The target is the bacterial large ribosomal subunit protein uL23.

Target sequence: MEARDILIRPLITERTTQLMAEGKYVFVVAKAANKIEIAKAVAEVFKVKVDKVNTVNVLGKTKRMGRTSGKRPDYKKAIVKLAAGESIEFFEA

Starting antibody Fv, with heavy (HC) and light (LC) chains each numbered sequentially: VH: QVQLVQSGAEVKKPGSSVKVSCKASGGDFDMSLINWVRQAPGQGLEWMGGIIVLFDLPNYAQKFQGRVTITADKSTSTAYMELSSLRSEDTAVYYCARGKIKTGKQKDVSNVWGQGTTVTVSS VL: QSVLTQPPSASGTPGQRVTISCSGSSSNIFGNSVNWYQQLPGTAPKLLIYDNSKRFSGVPDRFSGSKSGTSASLAISGLQSEDEADYYCAATDIVEMLRVFGGGIKLTVL

The two are predicted to dock like this:
């Protein structure tokens, strides 16, 4: 699985933005990706050293769509702690 | 080497929309942060929003939420900003600015601005 | 109106050192990198200082930036007539999750 297929998007909220000050970055990642693959993908895409990765599986809610019902896809979040002094900055002017 | 060229000046009526283009040449467009900043006559710089091209992920200043749409077309290396429901106070020069996702401990910094696009909203 | 506050103007004479201030808060300047931009009349802004104190490529070493607490400063030593311009500070604001600019300061060289 390619690094860009593993990292779907950064999750940017008020809470996750506060985590960036702690060197922690939250991504929505491919459901099938494990912590080792995620760490390698972040290191490859952003050229940073990764300290650790924690993952959370988030279950999609069932939604009714007309006469049928459907489930929003489950997704996985990864909390990626970078090595000291490393950063990723998404809000440069 | 890296350049941003914006579309030409526009004159618009209140209530209409404007879409400004920003074509990038040189560099890796996918790793770009494209920001949109406007400046009304005699006023300061105002950030409107931007897009992380790699993820096709826009973000908007609260003031413009619901009126502004920022997109990017990787195949043409072009970013767009569309502002709807125009008012006379939207008269300004609109700039796009290109940065790069900064990574690691201390990486090269890139910052390039387009020439600006004058948008005049009058009835 | 601006989240980052700058005085509207400043002045100096050639050869002097001037300091341009930018006041913010714990949600922006305190925890986030500060950039400084110069805007000459009729032109697009250009980056002078990034990451609080680092000079962008081609910027003379008489420009220096610093940050203390919720405030940032741009110092210009050996002031020259071509330094007459508008100067803006900028930072990310983590509460607003967006970039903010100061209101700008017009520097006049007398």
């Amino acid at each position: 699985m390619e690094a860009r297929d593993i990292l779907i998007r950064p999750l940017i909220t008020e809470r996750t933005t506060q985590l960036m000050a702690e060197g922690k970055y939250v991504f929505v990642v491919a459901k099938a990706a494990n912590k080792i693959e995620i760490a390698k993908a972040v290191a490859e895409v952003f050229k940073v050293k990764v300290d650790k990765v924690n993952t959370v599986n988030v279950l999609g809610k069932t939604k009714r769509m007309g006469r049928t019902s459907g489930k929003r896809p489950d997704y996985k979040k990864a909390i990626v702690k970078l090595a000291a002094g490393e950063s990723i900055e998404f809000f440069e002017a | 080497q890296v350049q941003l060229v914006q579309s030409g000046a526009e004159v618009k009526k209140p209530g209409s929309s404007v879409k400004v283009s920003c074509k990038a040449s040189g560099g890796d467009f996918d790793m770009s942060l494209i920001n949109w900043v406007r400046q009304a006559p005699g006023q300061g710089l105002e950030w409107m929003g931007g897009i992380i091209v790699l993820f096709d992920l826009p973000n908007y200043a609260q003031k413009f939420q619901g009126r502004v749409t920022i997109t990017a077309d990787k195949s043409t290396s072009t970013a767009y900003m569309e502002l709807s429901s125009l008012r006379s106070e939207d008269t300004a020069v609109y700039y796009c600015a290109r940065g790069k996702i900064k990574t690691g401990k201390q990486k090269d910094v890139s910052n390039v601005w387009g020439q600006g696009t004058t948008v005049t909203v009058s009835s | 109106q601006s989240v980052l506050t700058q005085p509207p103007s400043a002045s100096g004479t050639p050869g002097q050192r001037v300091t341009i201030s930018c006041s913010g808060s714990s949600s922006n300047i305190f925890g986030n990198s500060v950039n400084w931009y110069q805007q000459l009349p009729g032109t697009a802004p250009k980056l002078l200082i990034y990451d609080n104190s680092k000079r962008f490529s081609g910027v003379p070493d008489r420009f220096s930036g610093s940050k203390s607490g919720t405030s940032a400063s741009l110092a210009i030593s050996g002031l020259q007539s071509e330094d007459e311009a508008d100067y803006y500070c900028a930072a990310t604001d983590i509460v607003e999750m967006l970039r903010v600019f100061g209101g700008g300061i017009k520097l006049t060289v007398l």

All structures and binding changes here are computed predictions, not measurements.

Trial 1. Changing HC Asp28 to Asn and LC Arg99 to His seems to diminish predicted affinity. LC Arg99 lies against target Phe91 and Glu92 and hydrogen-bonds to the Phe91 backbone, whereas His reaches only Glu92. Losing touch with Phe91 is a plausible cause, since neither residue at HC 28 makes a lasting contact.

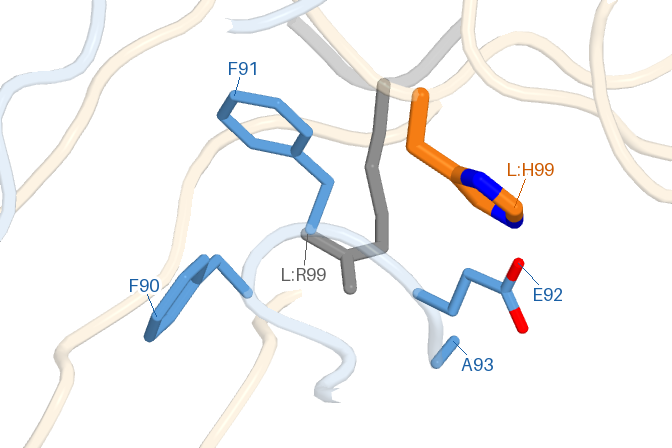
LC Arg99 (gray) to His (orange), with target Phe91 and Glu92 (blue). These views use one predicted model apiece and draw its polar contacts as dashes; the text follows the consensus of the predictions, so the two can differ.

Trial 2. The HC Met31 to Glu, HC Ile52 to Glu variant is predicted to engage the target far less strongly than the parent sequence. HC Met31 grazes target Val45, and HC Ile52 rests on target Phe90. The variant cannot be placed reliably, perhaps because carboxylates suit these nonpolar neighbors poorly.

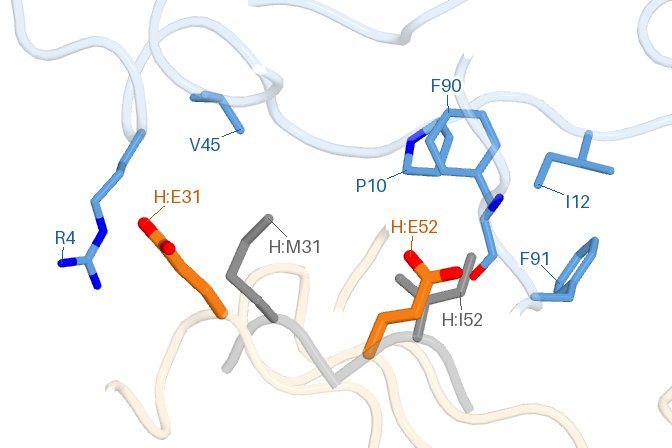
HC Met31 to Glu and HC Ile52 to Glu, near target Val45 and Phe90.

Trial 3. The HC Met31 to Trp, HC Thr103 to Ile mutant is expected to bind less avidly than the parent sequence. Trp makes fuller contact with target Val45. Ile, lacking a hydroxyl, loses the hydrogen bond to the target Phe46 backbone and trades target Ile88 for Lys47. Either substitution could be responsible.

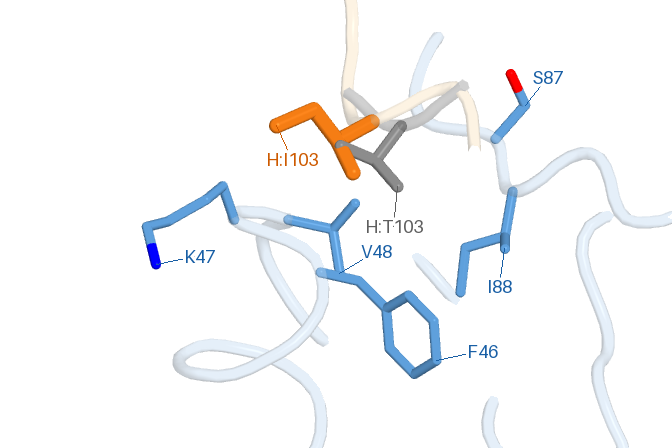
HC Thr103 to Ile, with target Phe46, Lys47 and Ile88.

Trial 4. HC Thr103 to Arg with HC Asn111 to Tyr seems to leave predicted affinity intact. The new side chains touch target Phe46 and Ala93, respectively, without the former hydrogen bonds to their backbones, and LC Met97 gains contact with target Ile12. Those bonds may be dispensable, or offset by packing. Neither substitution is kept.

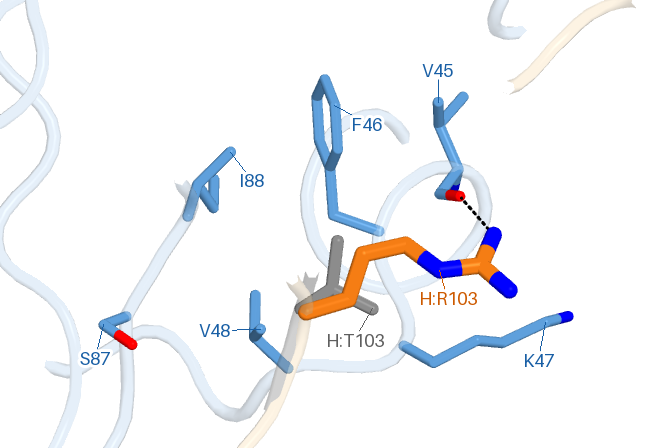
HC Thr103 to Arg, with target Phe46 and Ile88.

Trial 5. The HC Phe55 to Met, HC Gly99 to Tyr variant engages the target far less strongly in the model, with no dependable binding geometry. HC Phe55 normally covers target Leu7 through Pro10 and Phe46, while HC Gly99 skims target Glu92. Losing the broad ring, or crowding the glycine site, could explain the drop.

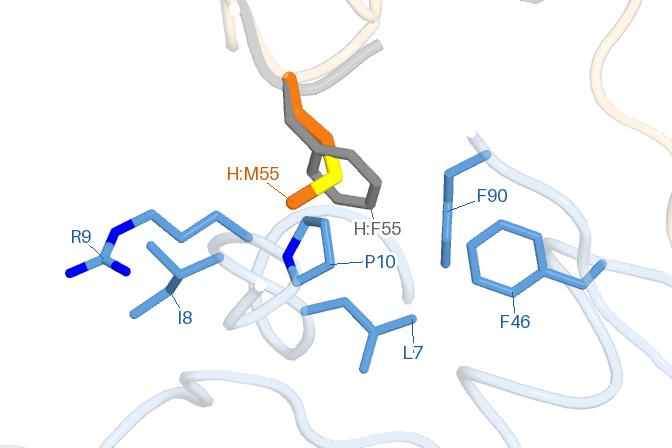
HC Phe55 to Met, overlaid on the parent pose, with target Leu7 through Pro10 and Phe46.

Trial 6. The HC Phe55 to Ile, HC Asn59 to Asp mutant is expected to bind far less avidly. Its placement is again uncertain. HC Asn59 has no stable target contact to lose, which suggests that a branched aliphatic side chain cannot replace the ring at HC 55, although the added charge may also matter.

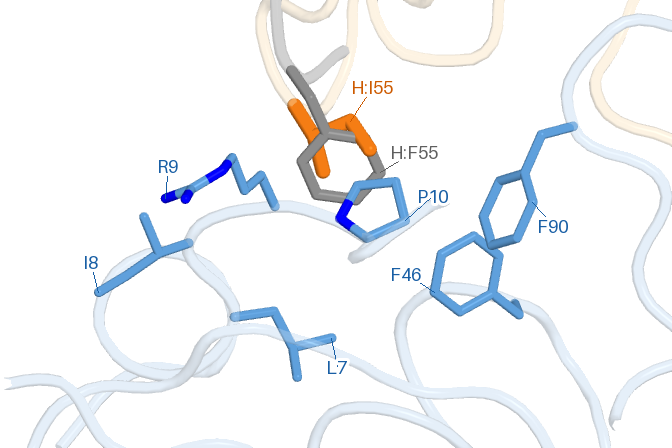
HC Phe55 to Ile, with target Leu7 through Pro10 and Phe46.

Trial 7. HC Lys102 to Arg with HC Lys105 to Pro seems to enhance predicted affinity. Arg keeps the main-chain hydrogen bond with target Glu89 and adds a salt bridge to it, while Pro draws back from target Gly85 and Glu86. LC Met97 gains target Ile12, but HC Asp30 and HC Leu54 release target Arg4. The new ion pair may help, though its effect is not isolated. Both substitutions enter the parent sequence.

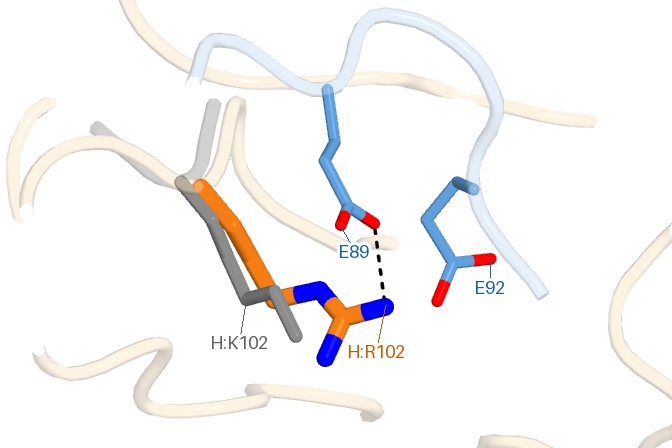
HC Lys102 to Arg, with target Glu89 and Glu92.

Trial 8. The HC Leu54 to Val, LC Met97 to Phe variant is predicted to engage the target less strongly than the new parent sequence. The shorter Val no longer reaches target Phe46. LC Phe97 retains target Ile12 and Phe91 but loses Thr13, so poorer packing at either site may contribute.

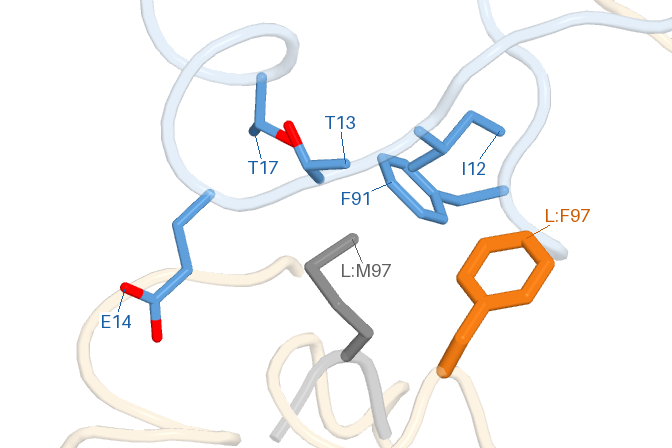
LC Met97 to Phe, with target Ile12, Thr13 and Phe91.

Trial 9. The HC Met31 to Phe, HC Ile101 to Trp mutant is expected to bind far less avidly. HC Phe31 meets target Val45, and Trp, like Ile, contacts target Phe46 and Phe90. However, HC Leu54 leaves target Phe46, and HC Arg102 and HC Thr103 lose their hydrogen bonds to the target backbone. The extra bulk may displace the surrounding loops.

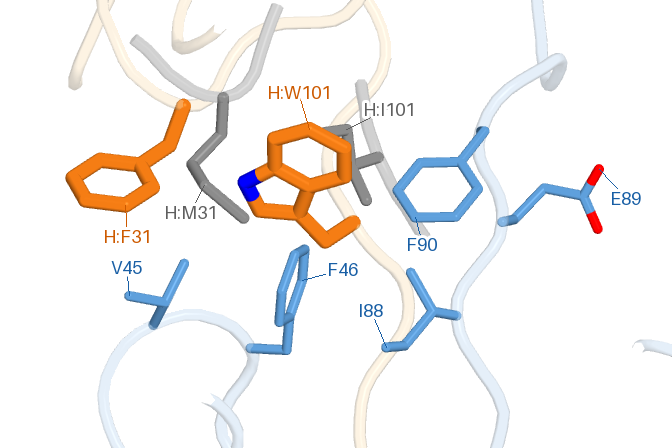
HC Ile101 to Trp and HC Met31 to Phe, with target Val45, Phe46 and Phe90.

Trial 10. HC Leu33 to Tyr with HC Lys107 to Tyr seems to diminish computed affinity. HC 33 shifts from target Phe90 and Glu92 to Phe91. Target Glu89 loses its salt bridges to HC Lys107 and HC Arg102. These losses appear to outweigh relief of the repulsion between LC Asp51 and that glutamate, and a restored bridge from HC Asp30 to target Arg4.

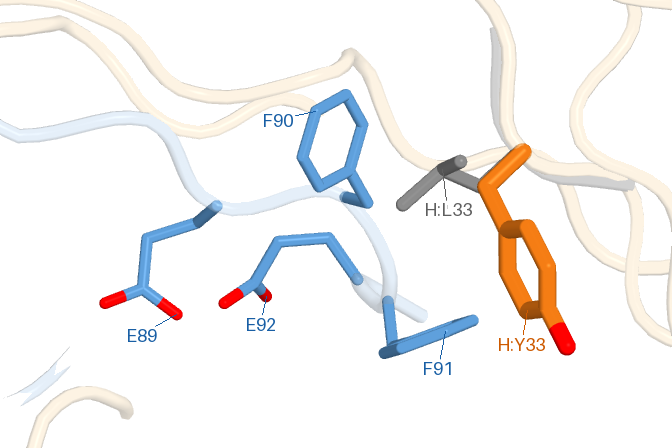
HC Leu33 to Tyr, with target Phe90, Phe91 and Glu92.

Trial 11. The HC Leu57 to Phe, LC Arg99 to Gly variant engages the target less strongly in the model. Phe spreads beyond target Pro10 to Arg9 and Ile12, and contacts with target Arg4 return. In this parent sequence LC Arg99 only brushes target Phe91 through Ala93, and Gly brushes Ala93 alone. The contacts, mostly gains, do not readily explain the result.

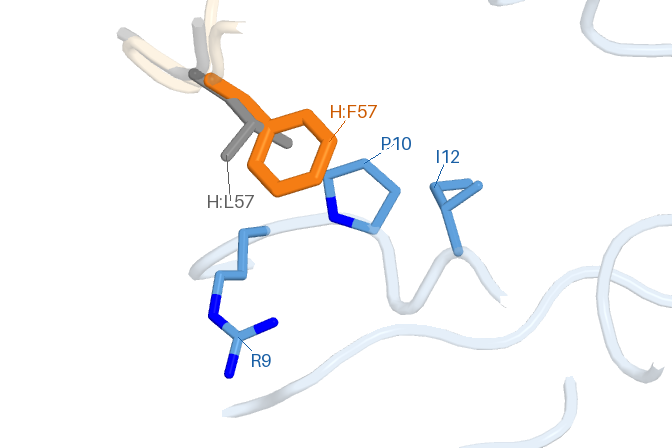
HC Leu57 to Phe, with target Arg9, Pro10 and Ile12.

Trial 12. The HC Phe55 to Arg, LC Val95 to Tyr mutant is expected to bind far less avidly, and no reliable complex emerges. LC Val95 is only marginally in contact with target Glu14. The likelier problem is Arg, which would bring positive charge onto a largely nonpolar patch that also includes target Arg9.

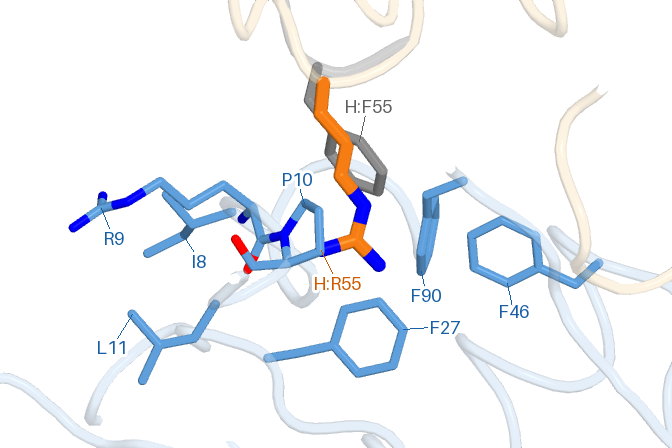
HC Phe55 to Arg, overlaid on the parent pose, with target Arg9, Pro10 and Phe46.

Trial 13. HC Leu57 to Met with LC Arg99 to Ala seems to enhance predicted affinity. Met stays on target Pro10, while Ala settles against target Phe91 and Ala93, suggesting that a methyl group fits here better than a long side chain or none. HC Asp28 and HC Asp30 form salt bridges with target Arg4, and HC Leu33 gains target Phe91, though LC Met97 loses target Thr13. The substitutions cannot be credited separately, and both join the parent sequence.

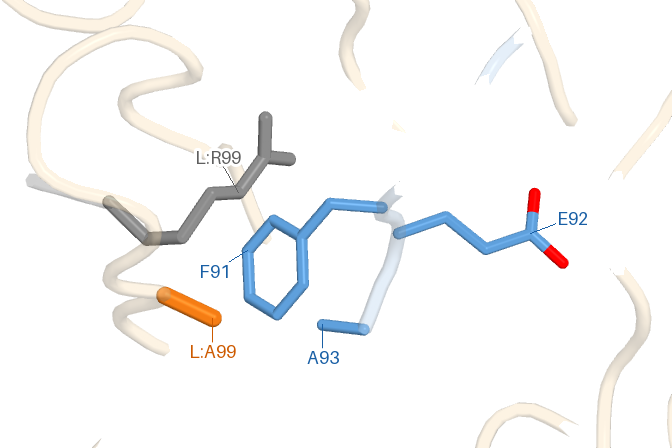
LC Arg99 to Ala, with target Phe91 through Ala93.

Trial 14. The HC Gly104 to His, LC Thr92 to Ala variant is predicted to engage the target less strongly than the updated parent sequence. His preserves main-chain pairing with target Ser87 and adds a hydrogen bond to Glu89. Ala gives up the threonine's contacts with target Phe91 through Ala93, and HC Trp47 also loses Phe91, possibly loosening the hold on the target's tail.

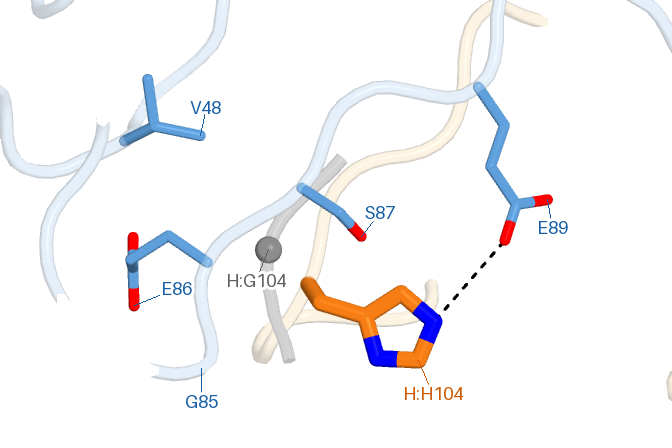
HC Gly104 to His, with target Ser87 and Glu89.

Trial 15. The HC Gly104 to His, HC Asn111 to Thr mutant is expected to bind less avidly. Thr adds a hydrogen bond to target Glu92, and His still pairs with the target Ser87 backbone. As in trial 14, packing is lost between HC Trp47 and target Phe91 and between HC Lys107 and target Glu89, hinting that His shifts the interface.

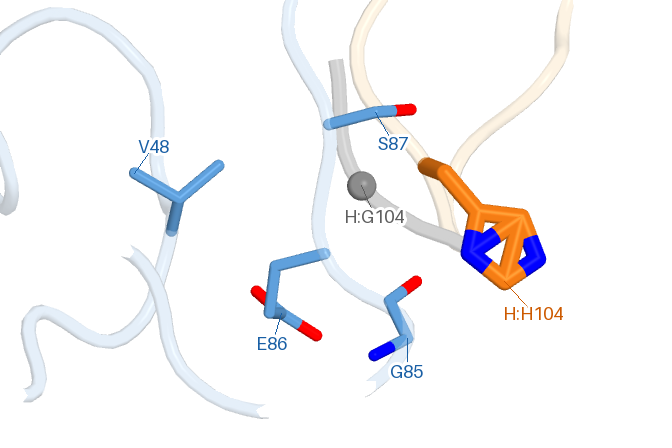
HC Gly104 to His, with target Val48 and Ser87.

Trial 16. LC Asp93 to Leu with LC Met97 to Lys seems to leave computed affinity intact. LC 93 makes no persistent contact either way. Lys retains target Ile12 and Phe91, presumably through its aliphatic stem, and hydrogen-bonds to the Ile12 backbone. HC Trp47 loses target Phe91, which may offset that gain. The parent sequence stays.

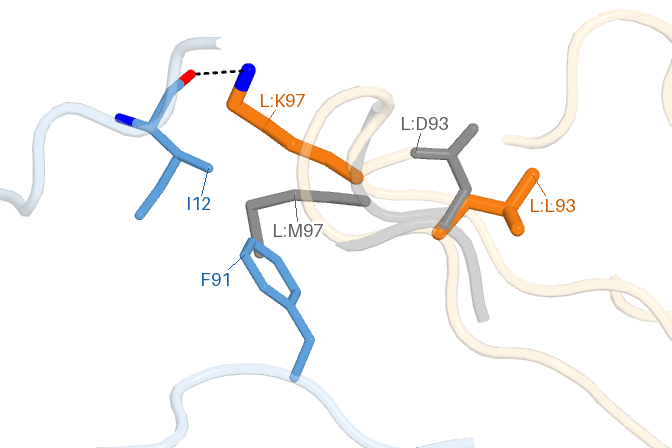
LC Met97 to Lys and LC Asp93 to Leu, with target Ile12 and Phe91.

Trial 17. The HC Leu33 to Phe, HC Arg102 to Leu variant engages the target far less strongly in the model. HC Leu102 keeps the main-chain hydrogen bond but cannot form the arginine's salt bridges with target Glu89 and Glu92. HC Phe33, like Tyr earlier, loses target Phe90. Both losses probably matter.

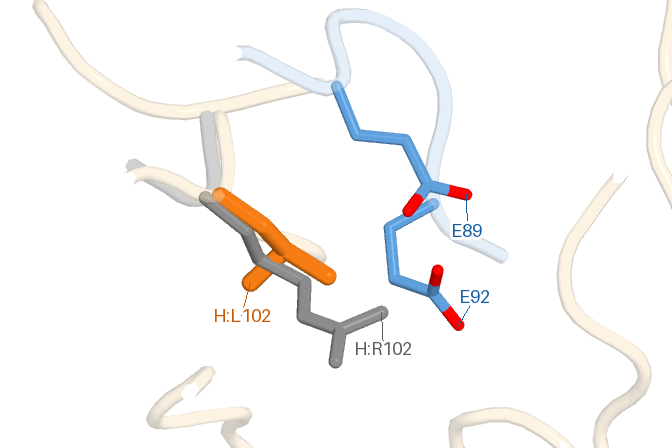
HC Arg102 to Leu, with target Glu89 and Glu92.

Trial 18. The HC Met31 to Ile, HC Arg102 to Tyr mutant is expected to bind far less avidly. Ile loses the methionine's contact with target Phe46, and HC Leu54 loses it too. Tyr moves onto that ring, abandoning the salt bridges and the backbone pairing with target Glu89, which plausibly accounts for much of the drop.

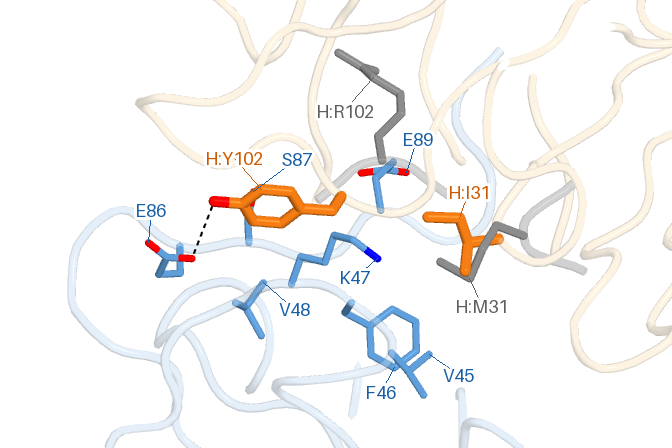
HC Arg102 to Tyr and HC Met31 to Ile, with target Val45, Phe46 and Glu89.

The best design comes from trial 13 and carries HC Leu57 to Met, HC Lys102 to Arg, HC Lys105 to Pro and LC Arg99 to Ala. It is predicted to bind far better than the starting design, with a confidently modelled interface.

Final sequence: VH: QVQLVQSGAEVKKPGSSVKVSCKASGGDFDMSLINWVRQAPGQGLEWMGGIIVLFDMPNYAQKFQGRVTITADKSTSTAYMELSSLRSEDTAVYYCARGKIRTGPQKDVSNVWGQGTTVTVSS VL: QSVLTQPPSASGTPGQRVTISCSGSSSNIFGNSVNWYQQLPGTAPKLLIYDNSKRFSGVPDRFSGSKSGTSASLAISGLQSEDEADYYCAATDIVEMLAVFGGGIKLTVL

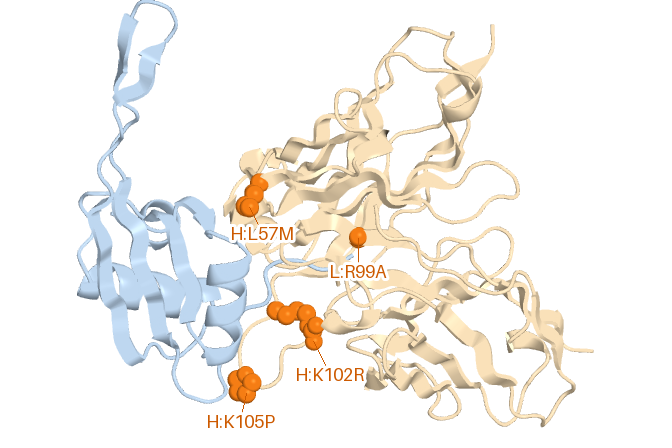
The final complex, with the target pale blue, the binder pale orange and the substituted side chains as orange spheres.

The predictions favor a close-fitting nonpolar core: aromatic HC Phe55 over target Leu7 through Pro10, flexible HC Met57 on Pro10, and HC Met31, Leu33, Ile52, Leu54 and Ile101 around target Phe46 and Phe90. Around it they favor complementary charges, with HC Arg102 and Lys107 facing target Glu89, and HC Asp28 and Asp30 facing target Arg4. Compact residues suit the target's tail, with HC Gly104 pairing with the target Ser87 backbone and LC Thr92 and Ala99 against target Phe91 and Ala93. Because substitutions come in pairs, single-site preferences remain inferences, but the predictions disfavor replacing HC Phe55, putting charges or bulkier rings into the heavy-chain core, neutralizing HC 102 and enlarging HC 104.